Biochemist: A tryptophan on one of the target's helices offers the largest side chain at this site. The target is a sigma factor from Micromonospora, possibly just one domain of it, and the minibinder has 63 residues.

Target: MDEDERARLAEFVGSRTPALMRVAYLLTGDRNAAEDLFQSALARTIPKWETIRHADPEGYLRVVMYREQISWWRRLHGGSATDAAPR

Starting binder: VSDENLSPEERELDERALPVMIRNTEAAETLSTDEAIKKMEEIGEKNPDLRPLVDRFIERVRQ

How do they meet?

Structural biologist: The binder's first and third helices cover a nonpolar patch that includes that tryptophan, W73, along with L26, L27, Y66 and I70. Acidic binder residues pair with nearby target arginines. Nothing here is measured: structures and effects on binding are all model predictions. Each design makes replacements in the template, the best binder so far.

Biochemist: What happens with L6→Y and F57→Y together?

Structural biologist: Predicted affinity decreases sharply, and no reliable complex emerges. The binder's L6, in a loop, only grazes the target's R74, while F57, in the third helix, rests on the target's L26 and L27. A hydroxyl might sit poorly against those leucines, but this design cannot separate the two replacements.

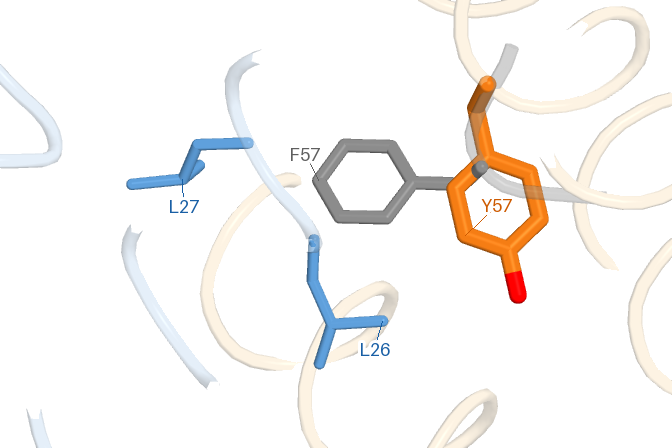
F57→Y beside the target's L26 and L27, with the old side chain gray, the new one orange and target residues blue. Here and below, any dashes link polar atoms that lie close in one sampled model; a bond that most other predictions lack is treated as absent in the text.

Biochemist: And M21→G?

Structural biologist: It ranks far worse. From the first helix, M21 reaches the target's L27, Y66, Q69 and I70. Glycine probably leaves a hollow among them and loosens the helix, and the binder's placement becomes uncertain.

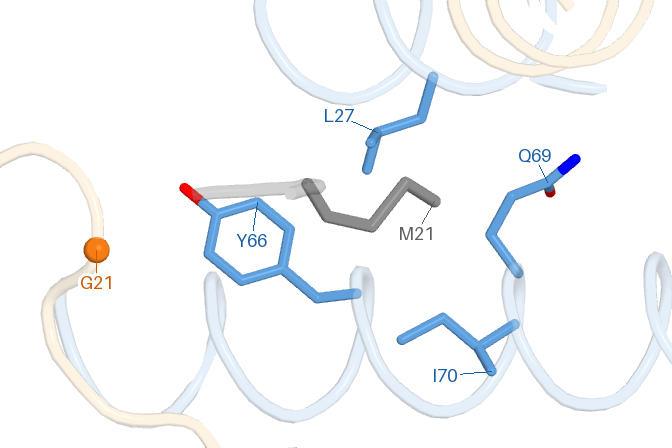
M21→G, overlaid on the template's pose, with the target's L27, Y66, Q69 and I70.

Biochemist: How does L6→F do alone?

Structural biologist: It is a large predicted loss, without a dependable pose. Leucine's marginal contact with the target's R74 hardly explains that. Both designs with a ring here fare badly, so the earlier loss need not come from F57→Y.

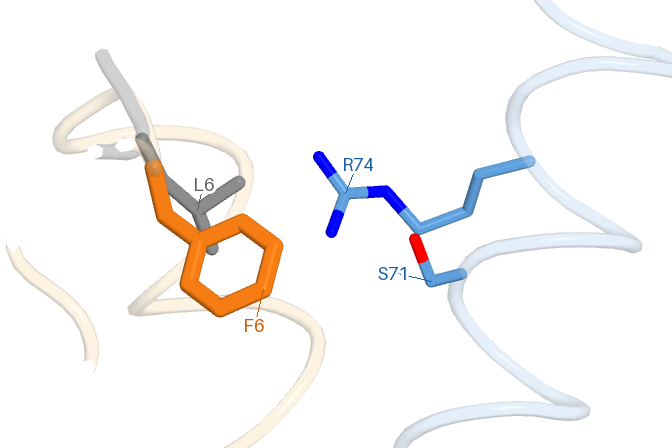
L6→F near the target's S71 and R74.

Biochemist: What about L18→T?

Structural biologist: That design is predicted to bind much more weakly. L18, in the first helix, lies against the target's Y66, R67 and I70. Threonine is shorter, more polar and less suited to a helix, which may be why no convincing arrangement remains.

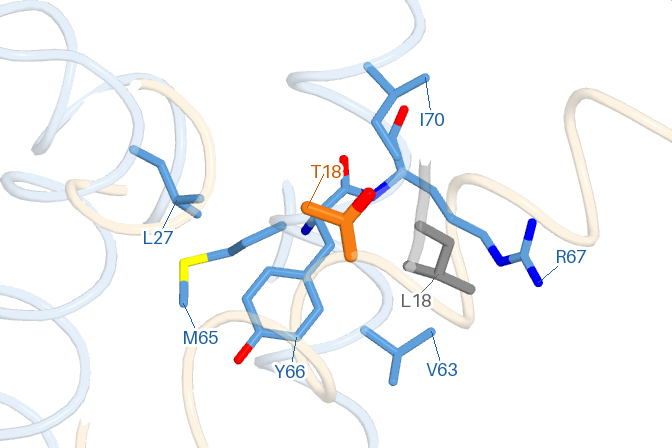
L18→T, overlaid on the template's pose, with the target's Y66, R67 and I70.

Biochemist: Suppose we take M21→E.

Structural biologist: It is far inferior by the score, with no trustworthy pose. Glutamate has roughly methionine's reach, but would bring a charge among the target's L27, Y66 and I70. Length alone seems insufficient there.

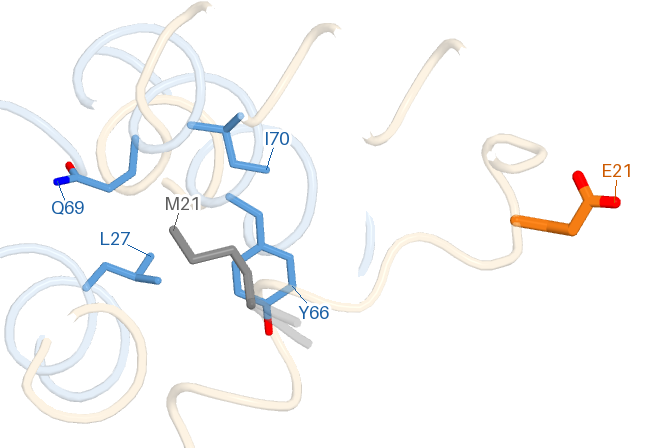
M21→E, overlaid on the template's pose, with the target's L27, Y66, Q69 and I70.

Biochemist: What does Q63→E do?

Structural biologist: Predicted affinity is essentially unchanged. The binder's terminal glutamine brushes the target's Y25, and glutamate forms a hydrogen bond to it. At an exposed chain end, that bond may merely substitute for one to water. The template stays.

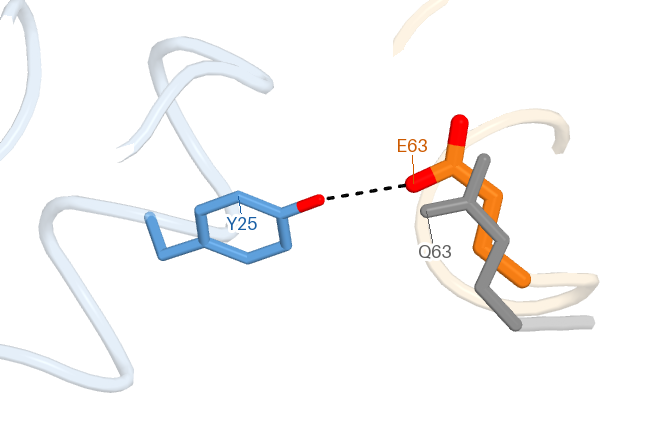
Q63→E beside the target's Y25.

Biochemist: And D3→V with L53→F?

Structural biologist: The pair ranks much worse, and the docking becomes unreliable. Valine cannot make the salt bridges from loop residue D3 to the target's R74 and R75. Phenylalanine may crowd the target's W73, which L53 meets from the third helix. Either could be responsible.

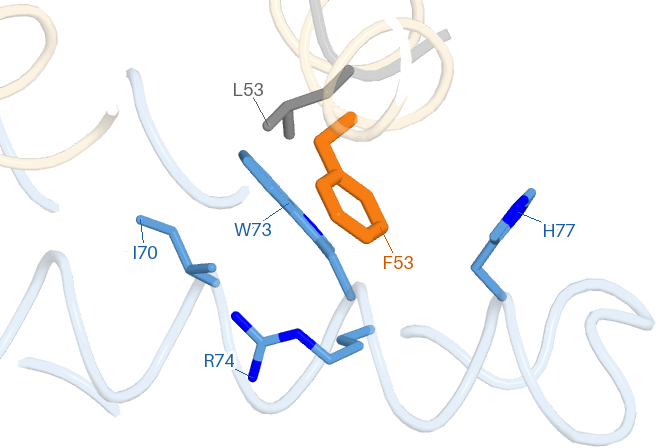
L53→F with the target's I70, W73, R74 and H77.

Biochemist: How about E15→S with R60→E?

Structural biologist: Predicted affinity decreases steeply, leaving no credible pose. E15, in the first helix, forms a salt bridge with the target's R67. R60, in the third, hydrogen-bonds to the target's backbone at L26, L27 and T28, where a helix ends. Carbonyl oxygens there would suit arginine and repel glutamate, though the lost bridge could matter too.

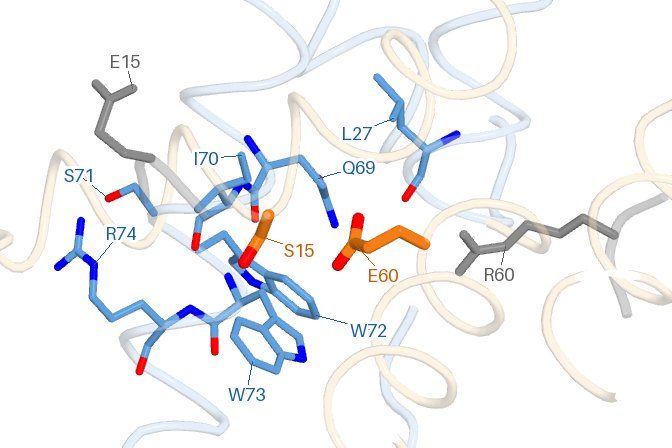
R60→E and E15→S, overlaid on the template's pose, with target residues including L27, I70, W73 and R74.

Biochemist: What comes of E10→S?

Structural biologist: A large predicted loss. E10, early in the first helix, lies along the target's R74 and pairs with its charge. Serine has neither the reach nor the charge, a plausible reason the complex is no longer well defined.

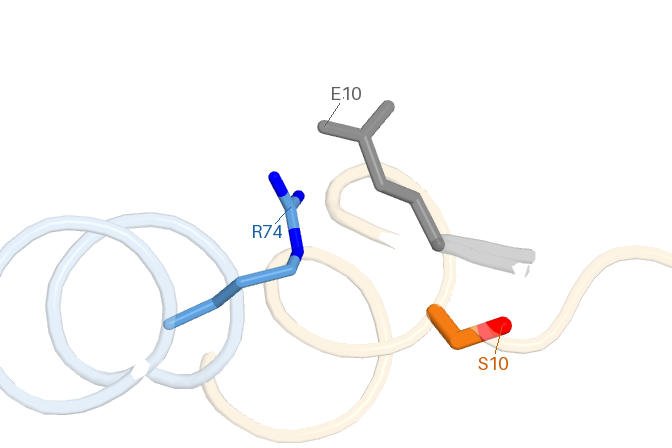
E10→S, overlaid on the template's pose, with the target's R74.

Biochemist: And L13→R?

Structural biologist: Predicted affinity increases, and this becomes the template. Leucine in the first helix leans on the target's R74, whereas arginine reaches farther and hydrogen-bonds to the target's backbone at G79. The binder's L6 also settles against R74, while its L50 leaves W73. The gain may reflect the new bond or that wider adjustment.

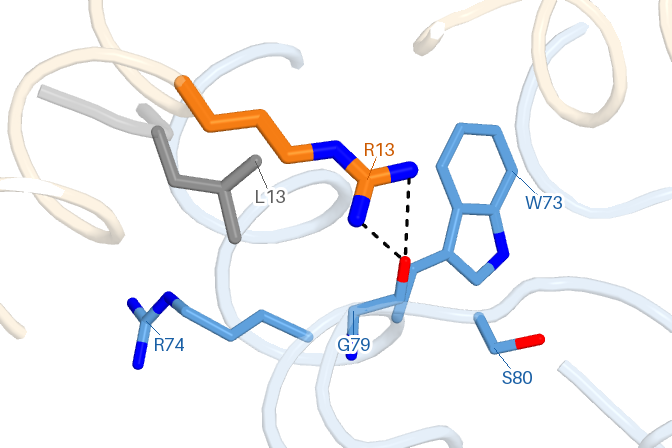
L13→R with the target's W73, R74, G79 and S80.

Biochemist: What does R56→F give?

Structural biologist: It is predicted to bind more weakly. In the template's third helix, R56 rests on the target's W73 and hydrogen-bonds to its H77. Phenylalanine turns to the target's L27 and T28 instead, and the binder's R60 loses all its backbone hydrogen bonds. The new packing apparently fails to repay those losses.

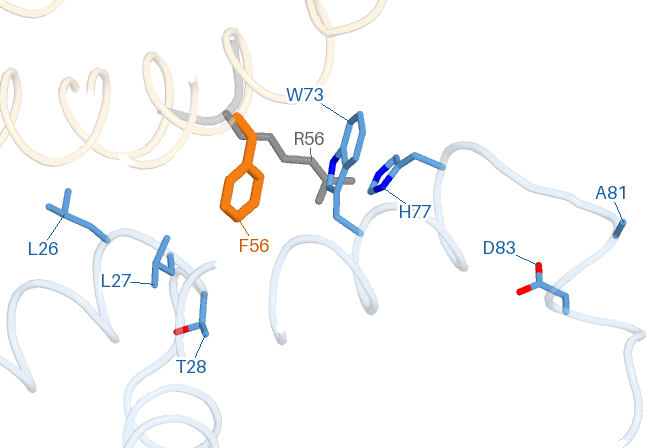
R56→F with the target's L27, T28, W73 and H77.

Biochemist: And R60→W?

Structural biologist: It is far inferior by the score, and its pose is doubtful. Besides bonding to the backbone, R60 fits against the target's L26, T28 and G29. Tryptophan offers surface, but like glutamate it cannot donate several hydrogen bonds at once, which is probably what this spot needs.

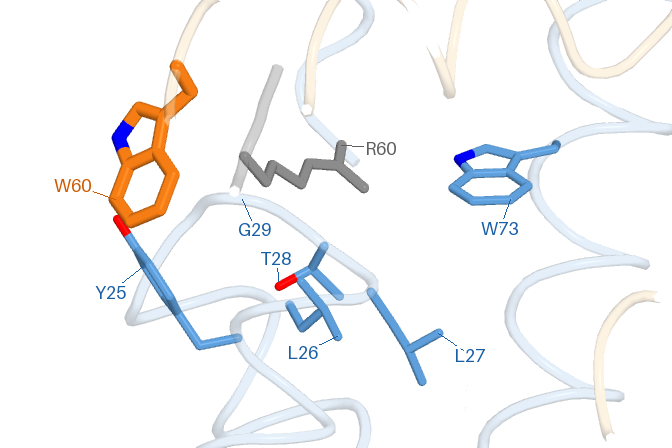
R60→W, overlaid on the template's pose, with the target's L26, L27, T28 and G29.

Biochemist: What about V1→Y?

Structural biologist: Predicted affinity decreases greatly. In the template, the binder's N-terminal valine touches the target's R44 and E68, while tyrosine finds no lasting contact. So small a change at a loose end does not readily explain the size of the loss.

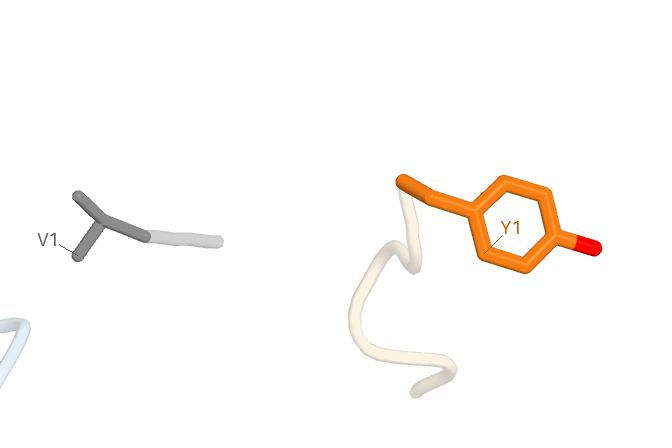
V1→Y, with the template laid onto the new pose and no target residue close enough to draw.

Biochemist: How does I22→F fare?

Structural biologist: It ranks far worse, with no secure placement. I22, in the first helix, sits against the target's Y66. Phenylalanine is also nonpolar, so the likely trouble is shape: its ring may hold the helices apart.

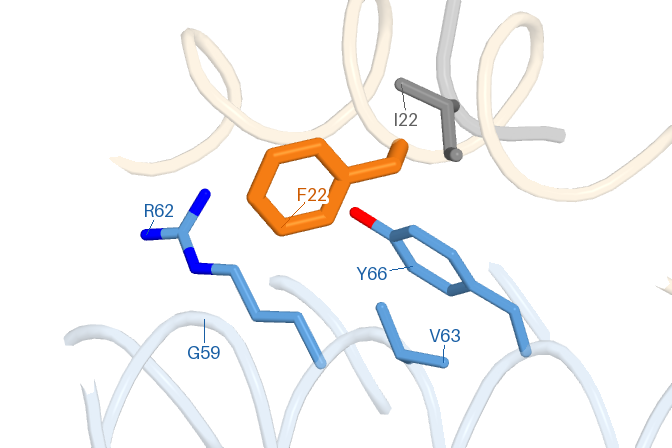
I22→F with the target's R62, V63 and Y66.

Biochemist: And P19→V?

Structural biologist: That is a predicted gain, and it is carried forward. Neither residue keeps contact with the target. Some packing even disappears, from the binder's E10 and D14 onto R74 and from its L18 onto I70, so contacts do not explain the result. Valine restores a backbone NH that proline lacks, perhaps steadying the first helix.

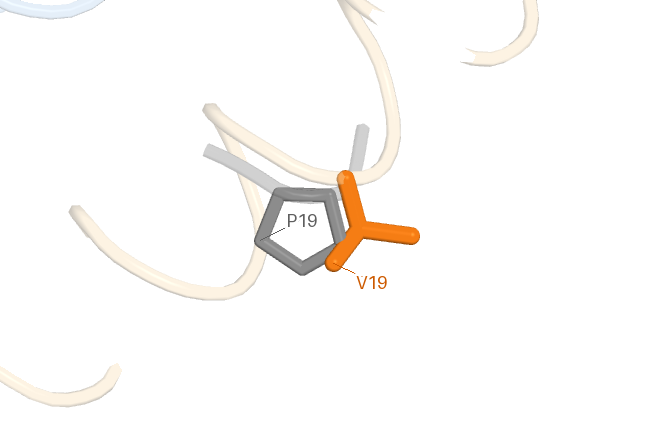
P19→V, with no target residue close enough to draw.

Biochemist: What about I37→V with L53→I?

Structural biologist: This design is predicted to bind more tightly and becomes the template. Position 37, in the second helix, makes no steady target contact either way, and isoleucine at 53 keeps leucine's contact with the target's W73. The binder's A28 picks up packing on the target's L26, while its D3 loses the bridge to R75. The helices may seat slightly differently, but neither replacement can be credited alone.

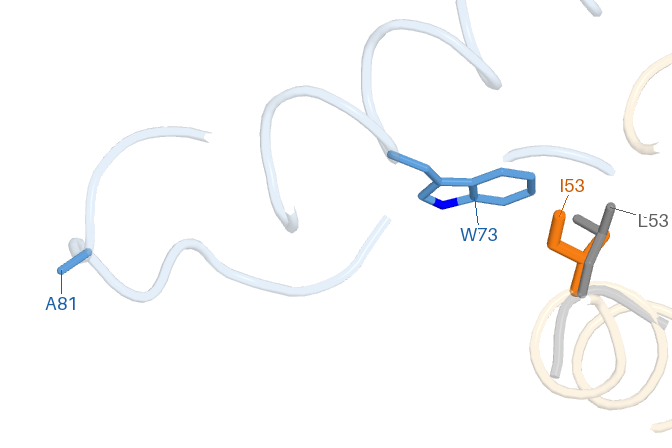
L53→I with the target's W73 and A81.

Biochemist: And M21→I?

Structural biologist: It ranks far worse, with no reliable complex. M21 now touches the target's W73 as well as L27, Y66, Q69 and I70. Isoleucine is nonpolar but shorter and branched near the backbone. Together with glycine and glutamate, it suggests that this pocket needs length, flexibility and nonpolar character at once.

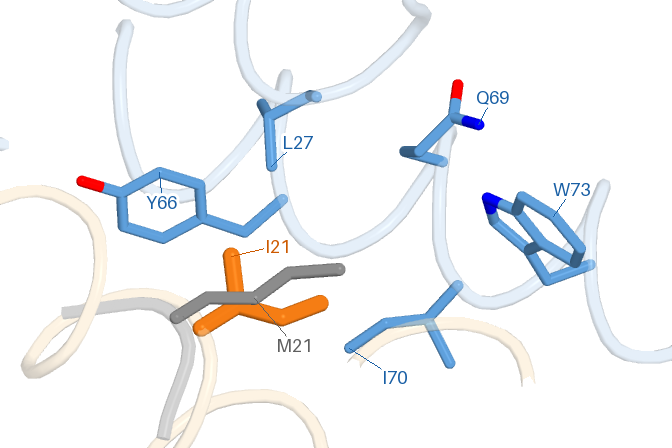
M21→I with the target's L27, Y66, Q69, I70 and W73.

Biochemist: Which design is best overall?

Structural biologist: The one carrying L13→R, P19→V, I37→V and L53→I. It ranks far better than the start, and its interface is predicted with confidence.

Final binder: VSDENLSPEERERDERALVVMIRNTEAAETLSTDEAVKKMEEIGEKNPDLRPIVDRFIERVRQ

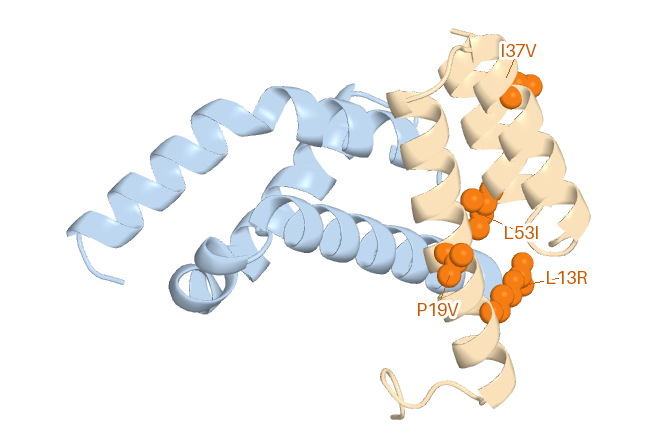
The final complex, with the target pale blue, the binder pale orange and side chains that differ from the start as orange spheres.

Biochemist: So what does this target want from a binder?

Structural biologist: The predictions favor a closely fitted nonpolar center. On the binder, that means methionine at 21, leucine at 18 and isoleucine at 22 around the target's Y66, with F57 on its L26 and L27 and a medium aliphatic side chain at 53 on its W73. Arginine at 60 supplies hydrogen bonds to the target's backbone, and the binder's acidic D14 and E29 meet the target's R74 and R62, though those two acids go untested.

The predictions also favor glutamate at 10 and arginine at 13 and 56, although none is among the final design's steady contacts, and valine over proline at 19. They argue against shortening, branching or charging position 21, shrinking 18, and putting aromatic rings at 1, 6, 22, 56 or 60.